A helical minibinder against an OsmC family peroxiredoxin from Acidianus

The surface that the binder covered on this OsmC family peroxiredoxin from Acidianus was assembled from strands, helices and the loops between them. Leucines, aromatic rings and the N-terminal methionine lay alongside charged side chains, a histidine and exposed backbone groups.

The target sequence was: MEFIINLYGNSENPVVEIHGKKSSINELYKEGPLYAFLLSIPHCIITMFEHLAKKEGIQVKVCKVRSTYYLDDSLLLLGKYAIKNIKIEIYGDCDKEELKELVEKFKQNCPIYLSLSDKIQLLPYVD

The starting design, a minibinder of 78 residues, was: RNELDLIMDIRELVLRMVDAGKSPEQTDAAGERLIARFARENDYTYDQYLELKDTMMKLVKSLFVRLRRKKRAAEANN

Backbone model:
Amino acid sequence: MEFIINLYGNSENPVVEIHGKKSSINELYKEGPLYAFLLSIPHCIITMFEHLAKKEGIQVKVCKVRSTYYLDDSLLLLGKYAIKNIKIEIYGDCDKEELKELVEKFKQNCPIYLSLSDKIQLLPYVD
Amino acid sequence: RNELDLIMDIRELVLRMVDAGKSPEQTDAAGERLIARFARENDYTYDQYLELKDTMMKLVKSLFVRLRRKKRAAEANN
Repeated sequence: MEFIINLYGNSENPVVEIHGKKSSINELYKEGPLYAFLLSIPHCIITMFEHLAKKEGIQVKVCKVRSTYYLDDSLLLLGKYAIKNIKIEIYGDCDKEELKELVEKFKQNCPIYLSLSDKIQLLPYVD
Repeated sequence: RNELDLIMDIRELVLRMVDAGKSPEQTDAAGERLIARFARENDYTYDQYLELKDTMMKLVKSLFVRLRRKKRAAEANN
């Protein structure tokens, strides 16, 4: 089973969308530790991208981050949550070569990516 | 209650329906009622409800097949 979180806007107060329903990220962080874990991944990604873009003098606007969490169906039958794989799709408004550079710097510097890289597929998209 | 809670509520519902020997059609109807109630209680628009229902009914059907298979295998070993 796939569970999809779409994150819009900037890192300060992004809007979260799940099955078309939009919510404040701060409201969803209050839902419990599993939601907080799932939200933290795209939230950290957008924060780090903004930080690196500023540091490198690159004009980038991340429009959307889609996080797809692939649940372990066998554990779900047992009433348990487990994440097998994570796909992260980043939609940015910037030069394609600059986005590639940001992605490589992200992979070298993001604590979440460095800790979980064997589970995370990161896919950048330009407008 | 959030959509992760709904996923577990669906799993519990389907397990109860399988244990009671209910049909796929009876289980689908019970699943649809559960999803509709969740959407109503959480202020989903009609379009948001349709999107949620499409995903969650696939889960209802998948869980039913898997849990019924598991129950039949357990009965065959007794």

The binder met the target mainly through its first and third helices. Each trial made one mutation in the reference, meaning the best design up to that point. All structures and changes in binding came from a computational model that assessed predicted interfaces, and none was measured.

The first trial changed aspartate 43 to glycine in a binder loop, where the aspartate had no steady contact with the target. Computed binding stayed about level. Gly43 only grazed the target's Lys21, so the position appeared to contribute little, and the starting design remained the reference.

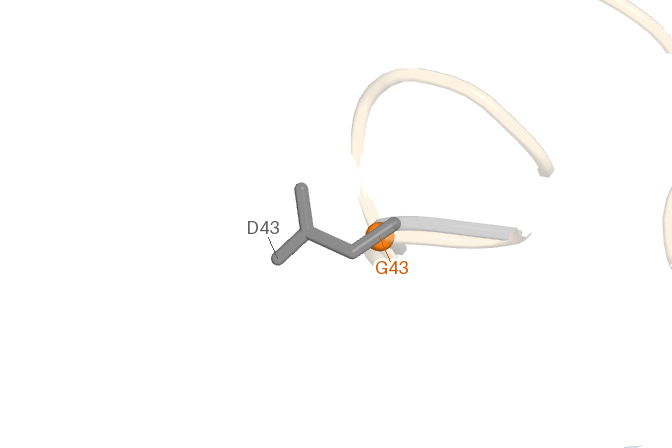
Aspartate 43 to glycine, with no target residue near enough to draw; close-ups show the old side chain in gray, the new one in orange and target residues in blue. Dashes in these pictures mark polar contacts in a single prediction; the discussion ignores those that don't recur across predictions.

In the second trial, threonine 55 to leucine altered a residue of the third helix that rested against the target's His19. The variant ranked about the same and was not kept. Leu55 reached the target's Met1 as well as His19, but the binder lost the hydrogen bond from Glu51 to the backbone of target Gly20 and the contact of Leu52 with His19. Gains and losses may have cancelled.

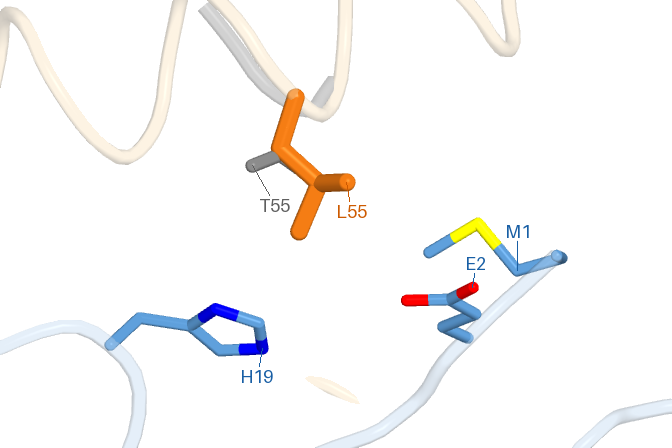
Threonine 55 to leucine, with target Met1, Glu2 and His19.

The third trial took aspartate 5 to phenylalanine in the first helix, where the aspartate brushed the target's Tyr81. The result was a predicted loss. The model could not place this variant on the target with confidence, so no contacts were available to explain the result.

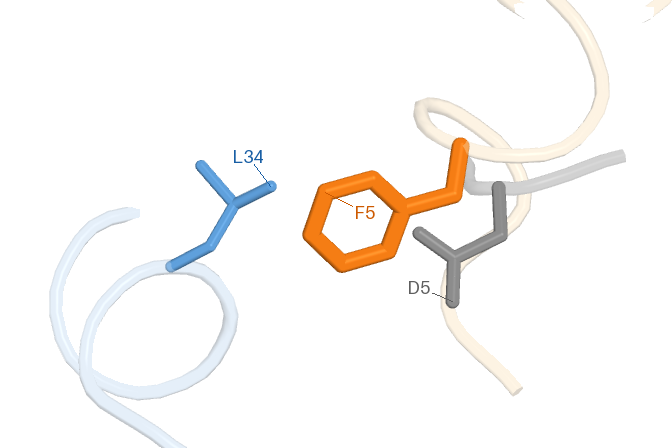
Aspartate 5 to phenylalanine, beside target Leu34.

Asparagine 42 to glutamate, the fourth trial, concerned a residue of the second helix that lay just within reach of the target's Lys21. The ranking hardly moved, and the reference stood. Glu42 formed a backbone hydrogen bond with Lys21, while the binder's Asp5 came close to the target's Glu31. Repulsion between those two acids may have offset the new bond.

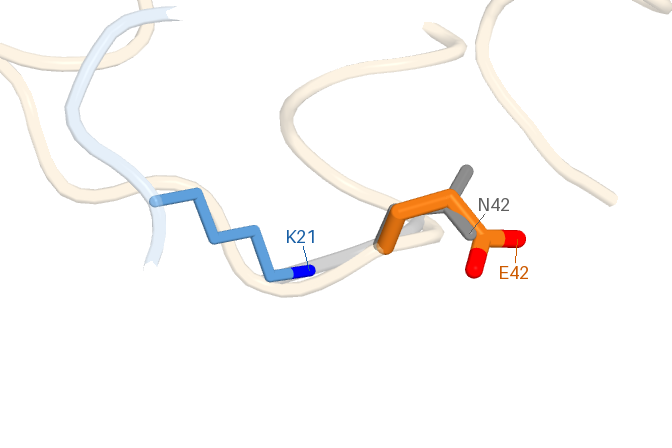
Asparagine 42 to glutamate, beside target Lys21.

The fifth trial shortened leucine 63 to valine in the third helix, where the leucine made glancing contact with the target's Leu77. Predicted binding was essentially unchanged, and leucine stayed. Val63 settled against Leu77, suggesting that either aliphatic side chain could be accommodated there.

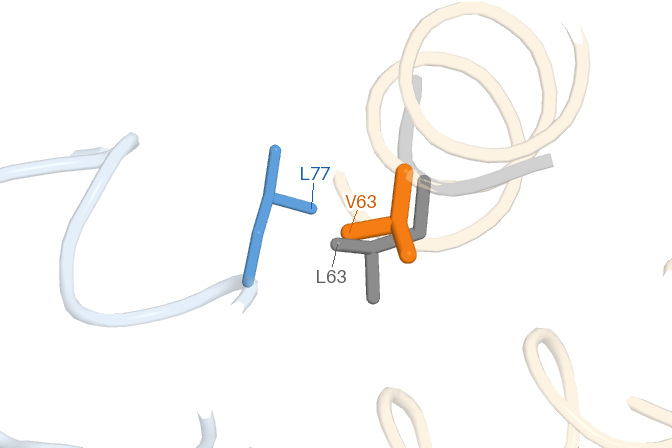
Leucine 63 to valine, beside target Leu77.

Farther along that helix, the sixth trial changed lysine 70 to tyrosine. The lysine had only skimmed the target's Leu78. The modelled interface neither improved nor deteriorated appreciably, and the mutation was set aside. Tyr70 lay against the target's Leu77, but the binder's Asp5 again approached the like charge of target Glu31, perhaps cancelling any benefit.

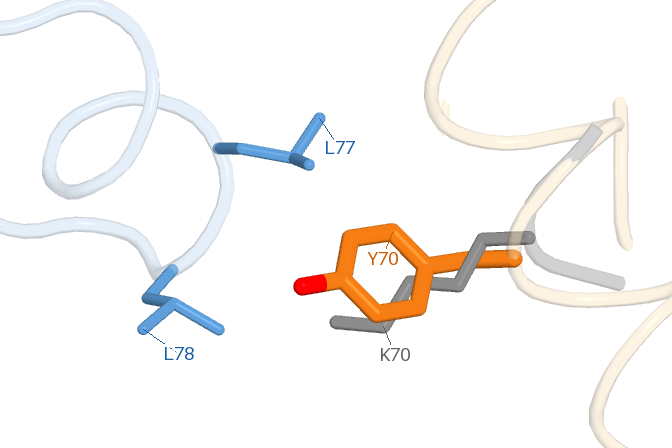
Lysine 70 to tyrosine, with target Leu77 and Leu78.

The seventh trial reversed a charge in the first helix with arginine 11 to glutamate. The arginine had hydrogen-bonded to the backbone of the target's Leu77 and lain across Leu78 and Gly79. Computed binding went down, and no reliable bound arrangement emerged. Glutamate is shorter and cannot ordinarily donate a hydrogen bond to a backbone carbonyl, which probably made it a poor substitute.

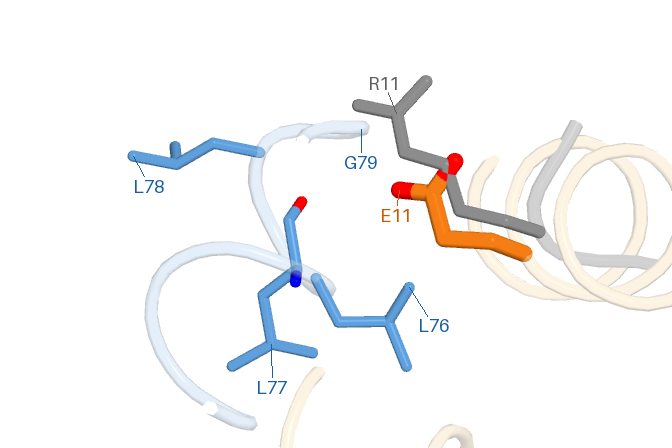
Arginine 11 to glutamate, with target Leu76, Leu77, Leu78 and Gly79.

In the eighth trial, methionine 8 to histidine replaced a first-helix side chain that leaned on the target's Gly79 and Tyr81. This variant ranked lower, and its position on the target was uncertain. A flexible, nonpolar methionine presumably followed the contour of that target loop better than a rigid, polar ring could.

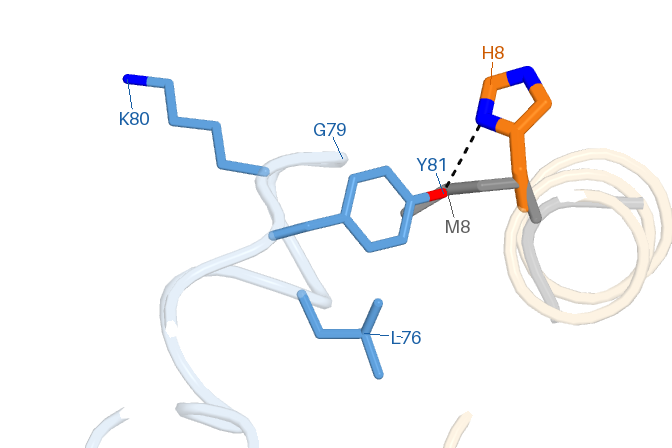
Methionine 8 to histidine, with target Leu76, Gly79, Lys80 and Tyr81.

The ninth trial changed arginine 11 to methionine, replacing the side chain that bonded to the backbone of target Leu77 and touched Leu78 and Gly79. The variant was predicted to bind more weakly and could not be placed reliably. Since an uncharged replacement lost ground as the acidic one had, the likely common cause was the loss of arginine's reach and hydrogen-bonding tip. The starting design was still the reference.

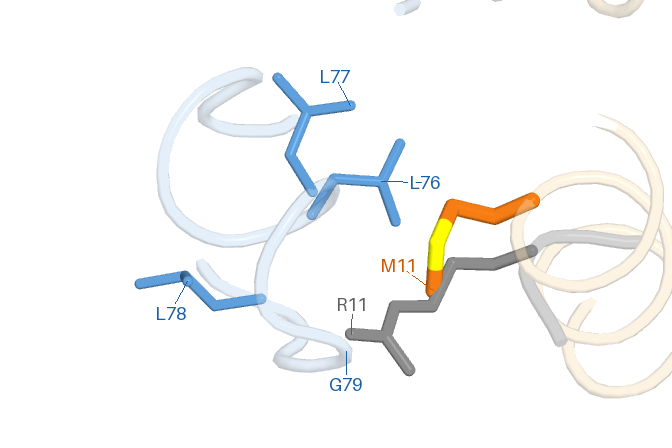
Arginine 11 to methionine, with target Leu76, Leu77, Leu78 and Gly79.

The tenth trial took glutamate 51 to serine in the third helix. The glutamate had rested on the target's His19 and hydrogen-bonded to the backbone of Gly20. Computed binding went up, and this variant became the reference. Ser51 stayed against His19 and now hydrogen-bonded to it. Elsewhere, binder Arg66 gained a hydrogen bond to target Ser74, while binder Met56 lost touch with target Met1. A small hydroxyl side chain seemed to suit the histidine loop better than a long acid, although the distant adjustments may also have mattered.

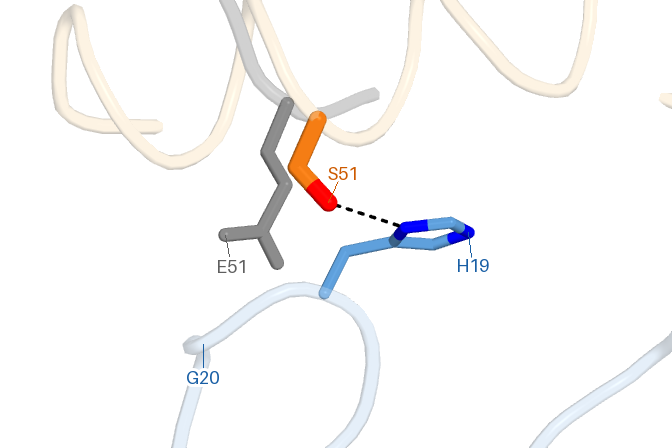
Glutamate 51 to serine, with target His19 and Gly20.

With Ser51 in place, the eleventh trial changed leucine 63 to tyrosine. In this reference the leucine sat against the target's Leu77. The modelled interface deteriorated. Tyr63 kept that contact, but binder Ile7 parted from target Leu76 and Tyr81, and Ser51 no longer nestled against target His19. Given that valine had been tolerated earlier, the bulky ring probably disturbed the seating of both contacting helices.

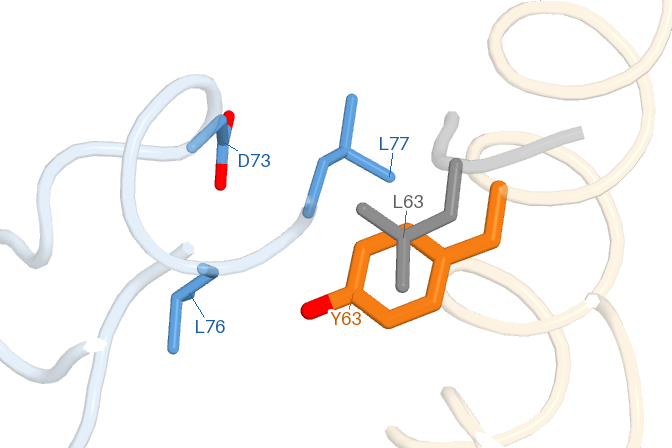
Leucine 63 to tyrosine, with target Asp73, Leu76 and Leu77.

The twelfth trial applied aspartate 43 to glycine to the Ser51 reference, in which the aspartate grazed the target's Lys21. There was no clear predicted gain or loss, and the reference was retained. Glycine touched Lys21 just as lightly. The hydrogen bond from binder Arg66 to target Ser74 disappeared, which suggested that it was worth little.

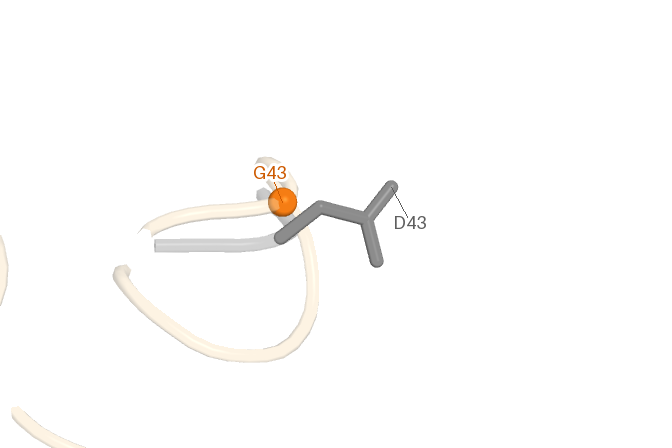
Aspartate 43 to glycine, with no target residue close enough to appear.

In the thirteenth trial, isoleucine 7 to tyrosine altered a first-helix residue lodged among the target's Met1, Leu76 and Tyr81. The variant ranked far lower, and the model found no dependable way to seat it. This largely nonpolar patch probably could not accommodate a broad, rigid ring ending in a hydroxyl group.

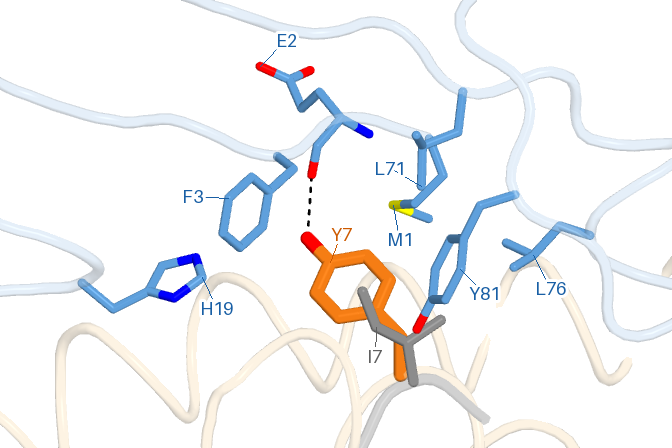
Isoleucine 7 to tyrosine, with target residues including Met1, Phe3, Leu71, Leu76 and Tyr81.

Leucine 59 to valine, the fourteenth trial, shortened a third-helix side chain that touched the target's Met1 and Leu76. A predicted loss followed, and the binder's placement became doubtful. Valine is also nonpolar, but it may have been too short to span those residues, and its branching next to the backbone is less favorable in a helix.

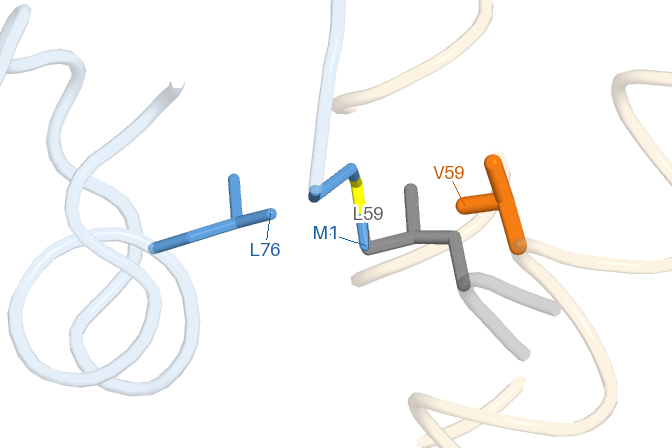
Leucine 59 to valine, with target Met1 and Leu76.

The fifteenth trial changed isoleucine 7 to methionine, at the position that contacted the target's Met1, Leu76 and Tyr81. This variant was predicted to bind more tightly and became the reference, carrying both Met7 and Ser51. On the target, the new side chain kept Met1 and Leu76, gave up Tyr81, and reached Phe3 and Leu71. Binder Met56 regained its contact with Met1, while binder Leu4 lost Phe3. An unbranched, flexible chain could apparently extend farther into the patch than isoleucine while bending in ways that tyrosine could not.

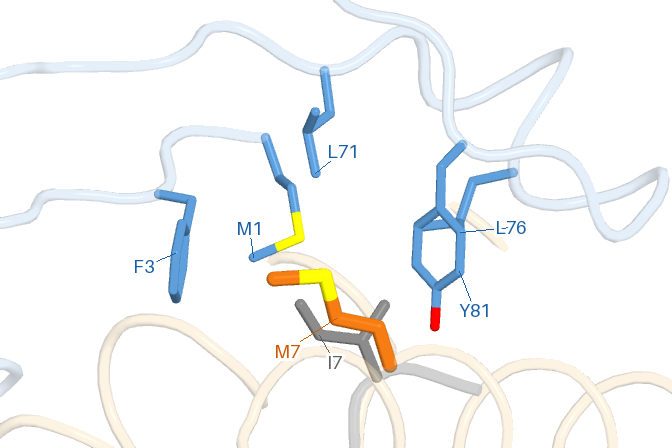
Isoleucine 7 to methionine, with target Met1, Phe3, Leu71, Leu76 and Tyr81.

The sixteenth trial took arginine 66 to isoleucine in the third helix. In the reference, the arginine lay against the target's Asp73 and hydrogen-bonded to Ser74. The modelled interface improved, and the mutation was carried forward with Met7 and Ser51. Ile66 gave up the hydrogen bond but touched both Asp73 and the target's Leu77, which binder Leu15 now reached as well. Covering that leucine with nonpolar side chains was probably worth more than the lost polar contact.

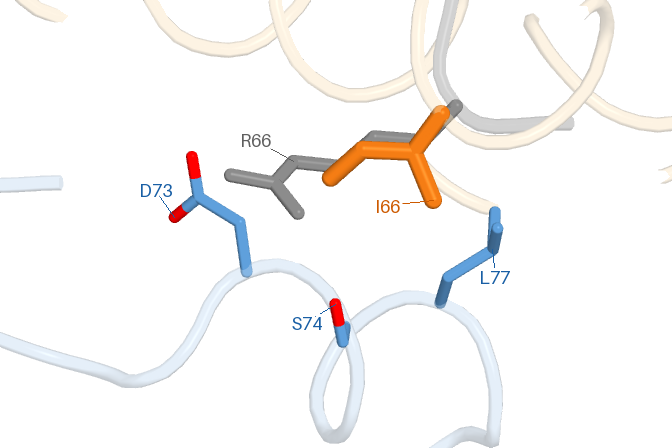
Arginine 66 to isoleucine, with target Asp73, Ser74 and Leu77.

The seventeenth trial introduced aspartate 43 to glycine into this reference, where the aspartate still brushed the target's Lys21. Computed binding held about steady, and the mutation was not adopted. Gly43 made the same faint contact, and binder Leu15 slipped away from target Leu77, so neither the loop side chain nor that leucine contact seemed essential.

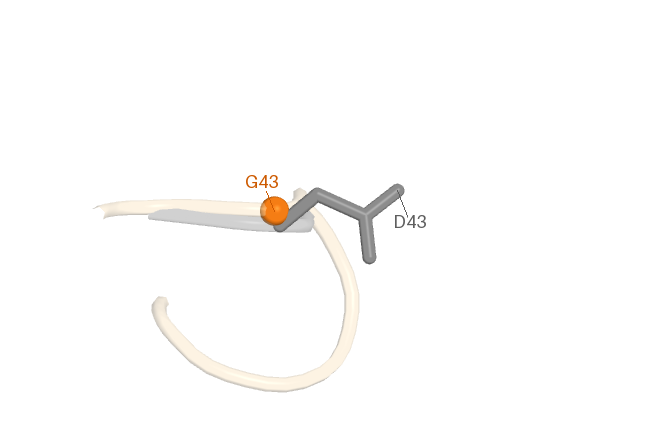
Aspartate 43 to glycine, with no target residue within drawing range.

The best design overall combined glutamate 51 to serine, isoleucine 7 to methionine and arginine 66 to isoleucine. It ranked far higher than the start, and its interface was predicted with confidence.

Its sequence was: RNELDLMMDIRELVLRMVDAGKSPEQTDAAGERLIARFARENDYTYDQYLSLKDTMMKLVKSLFVILRRKKRAAEANN

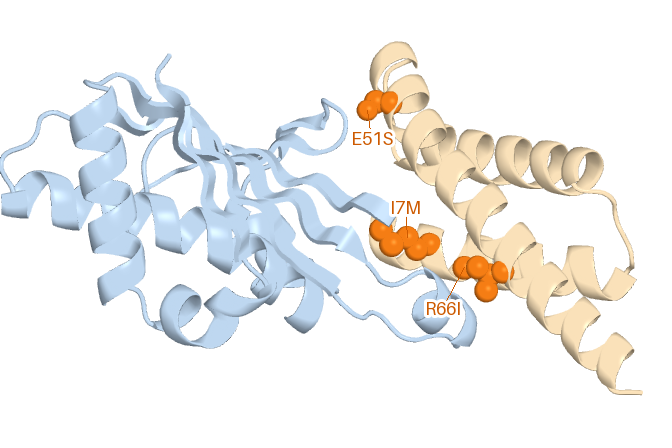
The whole final complex, with the target in pale blue, the binder in pale orange and the side chains that differ from the start as orange spheres.

The predictions favored a nonpolar center built from flexible or aliphatic side chains. Methionine suited binder position 7, among the target's Met1, Phe3, Leu71 and Leu76, and position 8, against Leu76, Gly79 and Tyr81. Leucine at binder position 59 bridged the target's Met1 and Leu76. Around the target's Leu77, the model preferred isoleucine to arginine at position 66 and accepted leucine or valine at 63. The binder's Leu4 also lay against target Leu34, Tyr35 and Tyr81, although no trial tested it.

Among polar contacts, the predictions favored arginine at binder position 11, bonded to the backbone of target Leu77, and a small serine at 51, bonded to target His19. They disfavored tyrosine at 63 and especially at 7, phenylalanine at 5, histidine at 8, the shorter valine at 59, and either replacement of Arg11. The mutations tried at 42, 43, 55 and 70 made little difference to computed binding, even where they added a contact.